Designing a nanobody against a Ramlibacter Hpt domain-containing protein

Target sequence: MTQLPPVVPGLDIERGLRQCGGRTPLYQALLRLYLQHSGGFGAELRGALARGDRAAAARMAHTLKGSSAQVGATRIEQLAAELESALRGQARVDDTLAQLAQLEPALSALLAALAPHLAPD

Starting nanobody, numbered sequentially rather than by an antibody scheme: EVQLVESGGGLVQAGGSLRLSCAASGSSTRSGPGRWYRQAPGKQRELVASIFDFGGTAYVDSVKGRFTISRDNAENTLYLQMNSLKPEDTAVYYCWDWFSGGGRSDYWGQGTQVTVSS

In silico complex, binder last:
């Protein structure tokens, strides 16, 4: 991949690049890691909720929030923050599953938008 | 409140090695990316290395192959192994880390000086 498009919905490229000191190859490396590691979030979170492990689910949401902030994935960062807050509070499982149902398609759309532009090597 | 304390800096000759450590005071679980930054005199702080919770790492090109970021979950400590040091690596090195809880999630260390003599 040689260049990101100037606009990727849900991704604040200027913020992500600024956090990398304007170094495009470093930013692209972080985006590749994000792509490689974020796609399983929904399945992993549902698994944690199914076994009643809210603490693990909250940590997963917190991790996604941080990774998303790092690359400038601002919509996913916000949805992950809301999910983390609900999981650390007393929200019902149904409400957290509804939040996940909003987050999953947004994450999938972002990752699908990034993948054609982030070839390995 | 979380405080990050860097250690392991110092004066070293070109070609030498140092290992920086970033220990968290206060017991919170790191849950997100960890980073090392550096700031040379008269320059802006720049990202040097990043590590994700799953172990994936990324580096600025000028340190690739020479520096290794790692994390020890048992010690709650972030590391930067710096090999084949060059005078251009002279800077104050800062850790940055992501913690769960509270309103603020990211924290910076106070910095440790690394000086590489030619």
């Amino acid at each position: 991949m040689t260049q990101l498009p100037p606009v990727v919905p849900g991704l604040d490229i200027e913020r992500g690049l600024r956090q990398c000191g304007g170094r495009t190859p470093l930013y692209q490396a972080l985006l590749r890691l994000y792509l490689q590691h974020s796609g399983g979030f929904g399945a992993e979170l549902r698994g944690a909720l199914a076994r009643g492990d809210r603490a693990a689910a909250a940590r997963m949401a917190h991790t996604l929030k941080g990774s998303s902030a790092q690359v400038g994935a601002t919509r996913i960062e916000q949805l992950a923050a809301e999910l983390e807050s609900a999981l650390r509070g007393q929200a019902r499982v149904d409400d957290t599953l509804a939040q996940l149902a909003q987050l999953e398609p947004a994450l999938s759309a972002l990752l699908a938008a990034l993948a054609p532009h982030l070839a390995p090597d | 409140e979380v405080q990050l304390v860097e250690s392991g800096g110092g004066l070293v000759q070109a070609g030498g090695s140092l290992r920086l450590s970033c220990a968290a005071s206060g017991s919170s679980t790191r849950s997100g990316p960890g980073r090392w930054y550096r700031q040379a005199p008269g320059k802006q702080r720049e990202l040097v290395a990043s590590i994700f919770d799953f172990g994936g790492t990324a580096y600025v090109d000028s340190v690739k192959g020479r520096f290794t970021i790692s994390r020890d979950n048992a010690e709650n400590t972030l590391y930067l192994q710096m090999n084949s040091l060059k005078p251009e690596d002279t800077a104050v090195y800062y850790c940055w880390d992501w913690f769960s809880g509270g309103g603020r999630s990211d924290y910076w260390g106070q910095g440790t000086q690394v000086t590489v003599s030619s």

All structures and binding verdicts here come from computation, not experiment.

1. Problem: In the starting nanobody, our first template, is tyrosine in place of Phe54 a gain-of-affinity replacement? Solution: No, it reduces predicted affinity. Phe54, in CDR2, packs against the target's His37, whereas the variant finds no reliable binding position. The added hydroxyl may be hard to accommodate there.

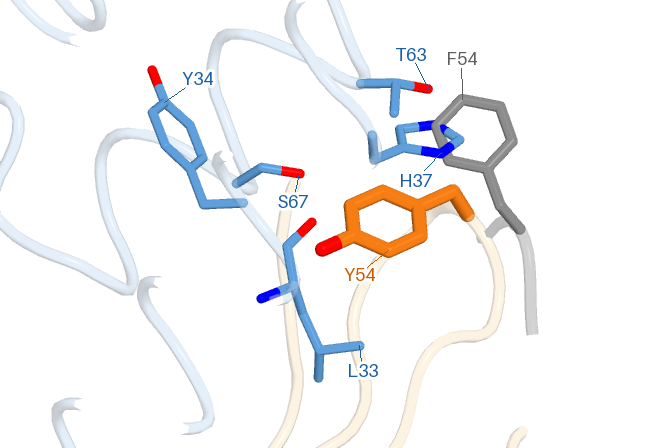
Tyrosine in place of Phe54 (old side chain gray, new orange), with target Leu33, Tyr34, His37, Thr63 and Ser67 in blue. Only one of the repeated predictions is pictured each time, with dashes for its possible hydrogen bonds; the discussion ignores those that don't recur across predictions.

2. Problem: Do glycine in place of Ser31, tyrosine in place of Asp53 and leucine in place of Phe54 strengthen or weaken the complex? Solution: They are predicted to weaken it. In the template, Ser31 in CDR1 hydrogen-bonds to target His62 and Thr63, Asp53 in CDR2 bonds to Thr63, and Phe54 meets His37. The variant docks uncertainly, and no one replacement can be blamed.

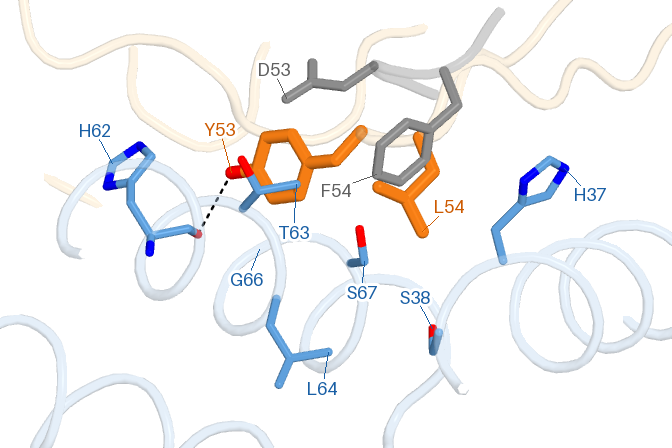
Tyrosine in place of Asp53 and leucine in place of Phe54, with target residues including His37, His62 and Thr63.

3. Problem: Can you tell whether threonine in place of Gly103 improves or worsens binding? Solution: It worsens predicted binding. This CDR3 glycine has no lasting contact with the target, yet the variant loses a dependable pose. The contacts do not explain why.

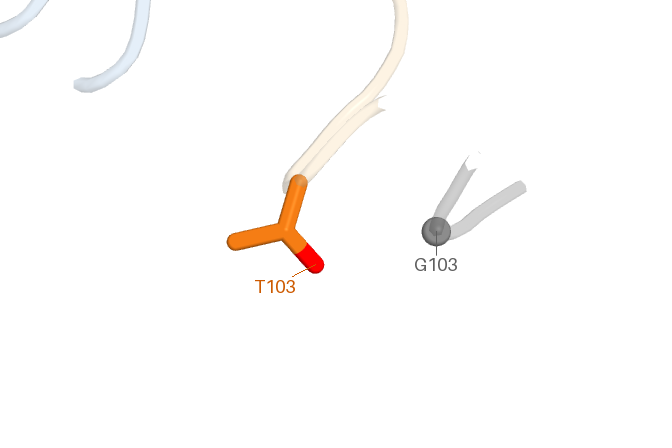
Threonine in place of Gly103, overlaid on the template's pose, with no target residue near enough to draw.

4. Problem: Do asparagine in place of Asp53, aspartate in place of Phe99 and threonine in place of Ser105 bring a gain of affinity? Solution: No, computed affinity falls. Asp53 bonds to target Thr63, while in CDR3 the Phe99 backbone bonds to target His62 and Ser105 grazes His62 and Lys65. The variant cannot be placed reliably, and the effects of moving a charge and removing a ring cannot be separated.

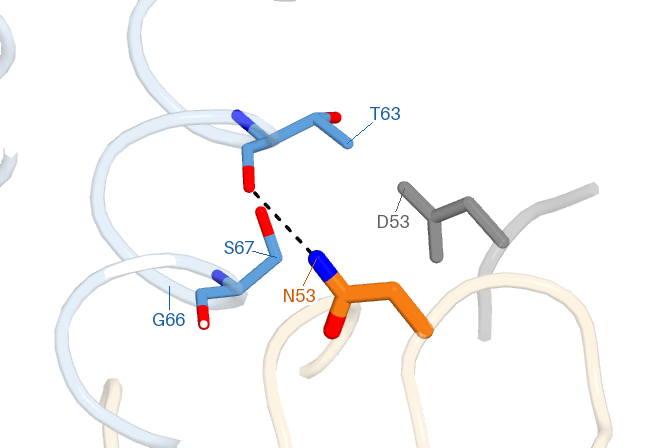
Asparagine in place of Asp53, with target Thr63, Gly66 and Ser67.

5. Problem: Does leucine in place of Asp53 strengthen or weaken the complex? Solution: It weakens the modelled complex, leaving the pose uncertain. Leucine's side chain cannot make aspartate's hydrogen bond to target Thr63, which may help hold this template in position.

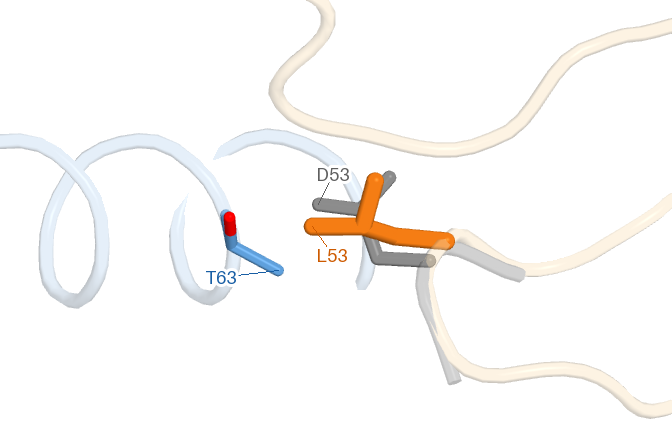
Leucine in place of Asp53, with target Thr63.

6. Problem: Does tyrosine in place of Asp53, on its own, improve or worsen binding? Solution: It worsens predicted binding, and no clear docking emerges. Tyrosine can hydrogen-bond, but its hydroxyl sits beyond a bulky ring, probably too far out to reproduce aspartate's contact with target Thr63.

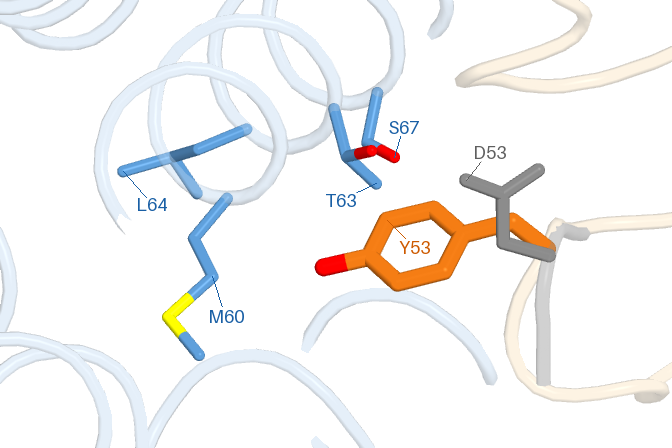
Tyrosine in place of Asp53, overlaid on the template's pose, with target Met60, Thr63, Leu64 and Ser67.

7. Problem: Is isoleucine in place of Arg30 a gain-of-affinity replacement? Solution: Yes, predicted affinity improves greatly, and this variant becomes the template. Neither side chain at this CDR1 position keeps a contact with the target, so the effect appears indirect. Phe52 now packs against target Val71, and Phe54 against target Thr63 and Ser67. Ser31 and Asp53 lose their hydrogen bonds to Thr63, and Trp98 loses its bond to the side chain of target His62. Better seating of the CDR2 rings seems to outweigh those losses.

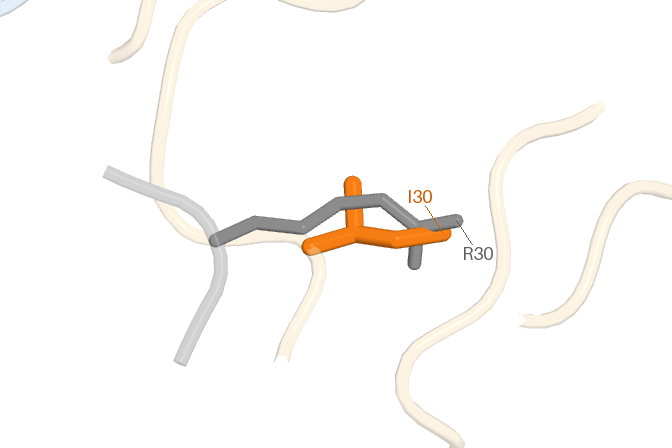
Isoleucine in place of Arg30, with the old binder overlaid on the new pose and no target residue near enough to draw.

8. Problem: Does tyrosine in place of Phe52 strengthen or weaken the complex? Solution: It is predicted to weaken it severely. Phe52, in CDR2, nestles among target Leu30, Leu33, Ser67, Gln70 and Val71; tyrosine keeps only Leu33 as the pose shifts. Phe99 gains contact with target His62, but the nanobody's Tyr37 loses its hydrogen bond to the backbone of target Gln19. The largely nonpolar pocket probably has no room or partner for a hydroxyl.

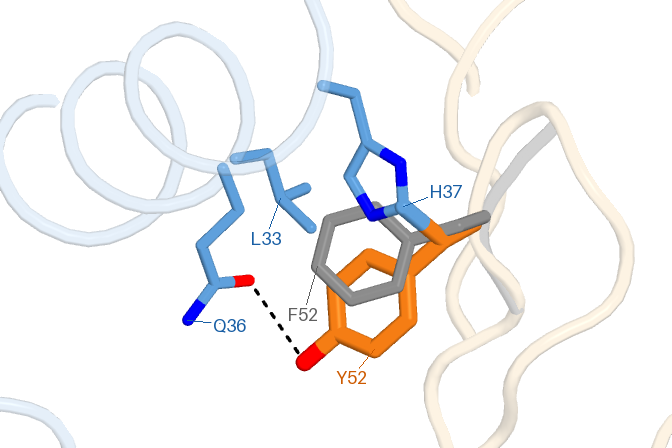
Tyrosine in place of Phe52, with the old binder overlaid on the new pose, beside target Leu33, Gln36 and His37.

9. Problem: Can you tell whether glycine in place of Ser105 improves or worsens binding? Solution: Neither; it looks neutral in the prediction, and the template stays. Neither residue holds a contact with the target. Arg35 gains a hydrogen bond to target Gln70 and Trp98 packs against that same glutamine, with no clear net benefit.

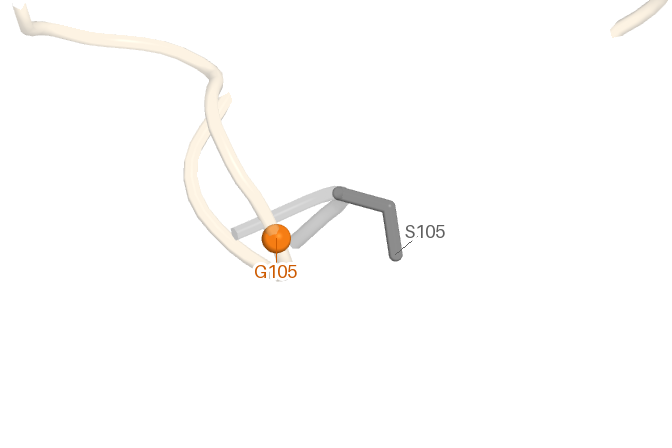
Glycine in place of Ser105, with the old binder overlaid on the new pose and no target residue near enough to draw.

10. Problem: Do serine in place of Asp53, tyrosine in place of Phe54 and leucine in place of Phe99 bring a gain of affinity? Solution: No, predicted affinity drops sharply, and the pose becomes unreliable. In the template, Asp53 rests on target Thr63, Phe54 on Leu33, His37, Thr63 and Ser67, and Phe99 on Lys65 and Gly66. Tyrosine at 54 is a suspect, given variant 1, but is not isolated here.

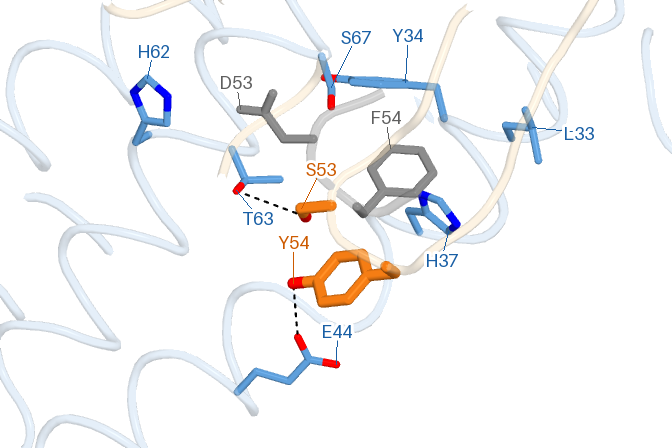
Tyrosine in place of Phe54 and serine in place of Asp53, with target residues including Leu33, His37, Thr63 and Ser67.

11. Problem: Do valine in place of Ser28, arginine in place of Ile30 and glutamate in place of Asp106 strengthen or weaken the complex? Solution: They weaken the computed complex. None of these CDR1 and CDR3 positions steadily touches the target, before or after. Ser31 trades its hydrogen bond to target His62 for bonds to Arg59 and Thr63, and Trp98 bonds to the His62 backbone. Meanwhile Phe52 leaves target Val71 and Tyr37 releases target Gln19. This partly reverses variant 7, suggesting that the returning arginine contributes.

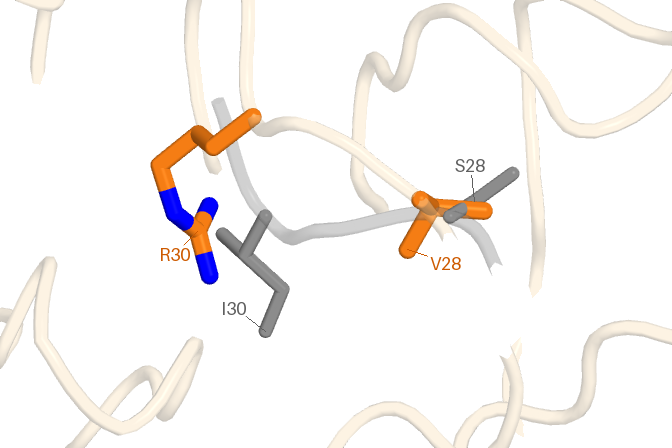
Arginine in place of Ile30 and valine in place of Ser28, with the old binder overlaid on the new pose and no target residue near enough to draw.

12. Problem: Does leucine in place of Phe54, on its own, improve or worsen binding? Solution: It makes predicted binding much worse, with no trustworthy pose. Leucine is hydrophobic too, but probably cannot cover target Leu33, His37, Thr63 and Ser67 as the flat ring does. Since tyrosine also fares poorly, the site seems to need both the ring's shape and its nonpolar tip.

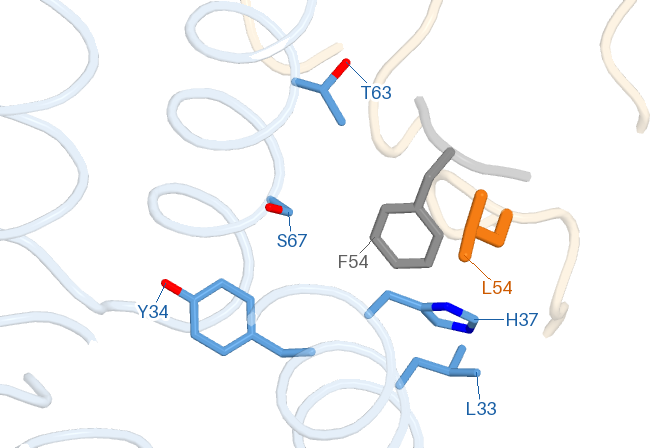
Leucine in place of Phe54, with target Leu33, Tyr34, His37, Thr63 and Ser67.

13. Problem: Do serine in place of Thr29, valine in place of Ala58 and threonine in place of Gly103 bring a gain of affinity? Solution: Yes, predicted affinity improves, and all three enter the template. In CDR2, Ala58 reaches only target Leu30, whereas valine also covers Leu26 and Ala29. Position 29 of the nanobody stays clear of the target, and Thr103, unfavorable alone in variant 3, just brushes target Arg15. The Ile51 backbone gains a hydrogen bond to target Gln70, while Phe99 leaves target Lys65. Valine filling out a hydrophobic patch is a plausible cause, though it is not tested alone.

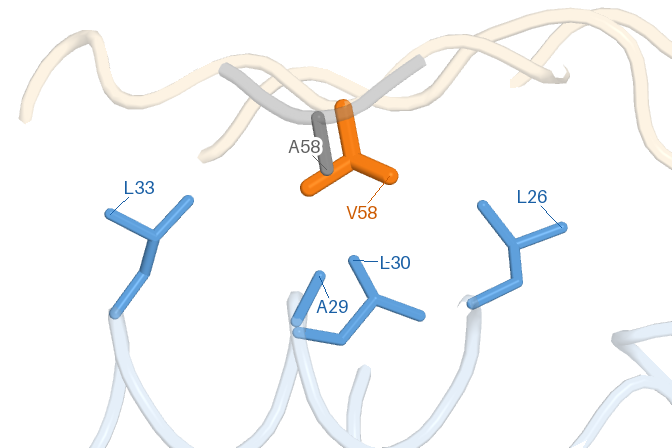
Valine in place of Ala58, with target Leu26, Ala29, Leu30 and Leu33.

14. Problem: Do asparagine in place of Phe54, arginine in place of Trp96 and leucine in place of Trp98 strengthen or weaken the complex? Solution: They greatly weaken the modelled complex, which no longer docks convincingly. Phe54 gives up its packing around target His37. In CDR3, the template's Trp96 skims target Gln19, and Trp98 lies against Ala69 and Gln70. Losing so much aromatic surface probably hurts, but each ring's share is unknown.

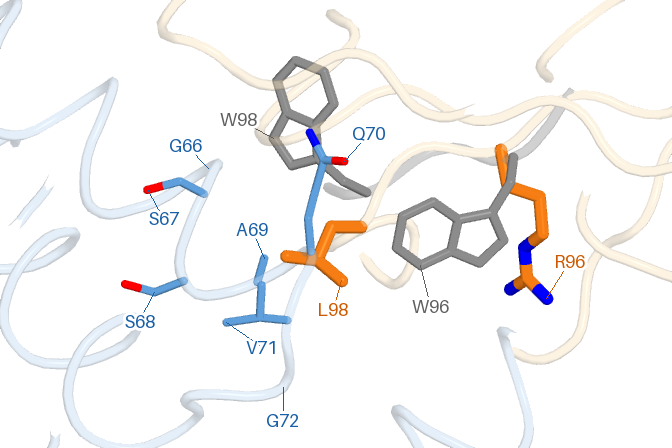
Leucine in place of Trp98 and arginine in place of Trp96, overlaid on the template's pose, with target residues including Ala69, Gln70 and Val71.

15. Problem: Can you tell whether leucine in place of Phe52, histidine in place of Phe54 and phenylalanine in place of Gly56 improve or worsen binding? Solution: They worsen predicted binding considerably, leaving no settled pose. Both template rings pack around target Leu33 and Ser67, and Gly56 lightly touches Leu33. A smaller side chain at 52, a more polar one at 54 or crowding at 56 could each disturb this CDR2 cluster.

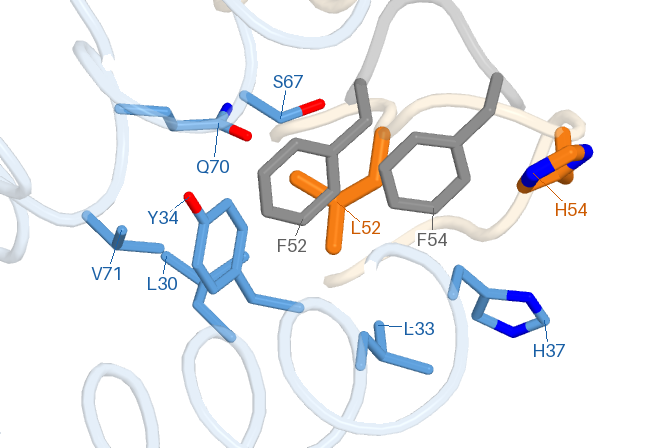
Leucine in place of Phe52 and histidine in place of Phe54, with target residues including Leu30, Leu33, His37 and Val71.

16. Problem: In the current template, is glycine in place of Ser105 a gain-of-affinity replacement? Solution: Yes, predicted affinity improves, and the glycine is kept. Position 105 still makes no lasting contact, but neighboring Arg104 forms a salt bridge with target Glu77. Trp98 now packs against target Arg15 and Ile30 against target Lys65, while Leu47 leaves target Cys20. Glycine may let CDR3 settle differently; its neutral result in variant 9 suggests that the benefit depends on the surrounding sequence.

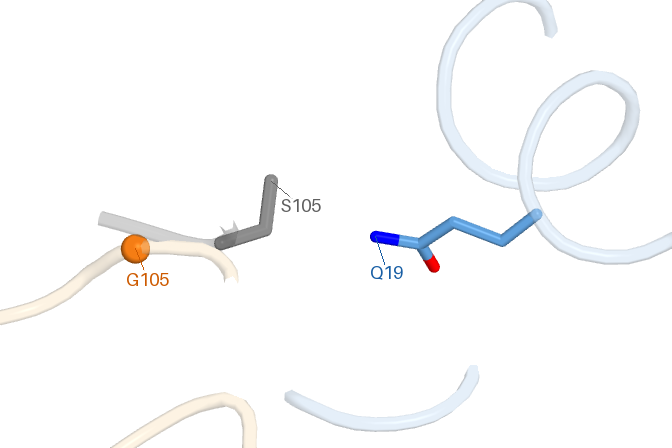
Glycine in place of Ser105, with target Gln19.

The best design is variant 16, which carries Ser29, Ile30, Val58, Thr103 and Gly105. It has a confidently modelled interface and is predicted to bind far better than the starting nanobody.

Final sequence: EVQLVESGGGLVQAGGSLRLSCAASGSSSISGPGRWYRQAPGKQRELVASIFDFGGTVYVDSVKGRFTISRDNAENTLYLQMNSLKPEDTAVYYCWDWFSGGTRGDYWGQGTQVTVSS

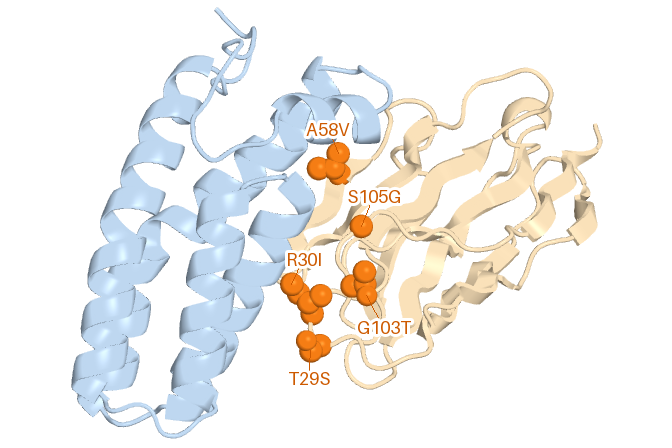
The final complex, with the target pale blue, the nanobody pale orange and side chains that differ from the start as orange spheres.

The predictions favor a hydrophobic CDR2 core against the target's helices. Phenylalanine at 52 fits among target Leu30, Leu33, Ser67, Gln70 and Val71, and phenylalanine at 54 covers Leu33, His37, Thr63 and Ser67. A compact nonpolar side chain such as Val58 extends the packing over target Leu26, Ala29 and Leu30. Nearby, Leu47 meets target Leu26, Trp96 meets Gln19, and Trp98 meets Arg15 and Ala69.

Around this core, the favored design supplies polar partners. Arg35, Tyr37 and Asp106 hydrogen-bond to target Gln19, while Arg35 and the Ile51 backbone bond to target Gln70. Glu46 pairs with target Arg23, and Arg104 with target Glu77. These contacts are modelled, but none is tested by a single replacement.

The predictions also favor isoleucine over arginine at nanobody position 30, where it ends up against target His62 and Lys65, and glycine at 105 in the final setting. They argue against replacing Asp53 and, above all, against adding a hydroxyl to either CDR2 phenylalanine or giving up the ring at 54.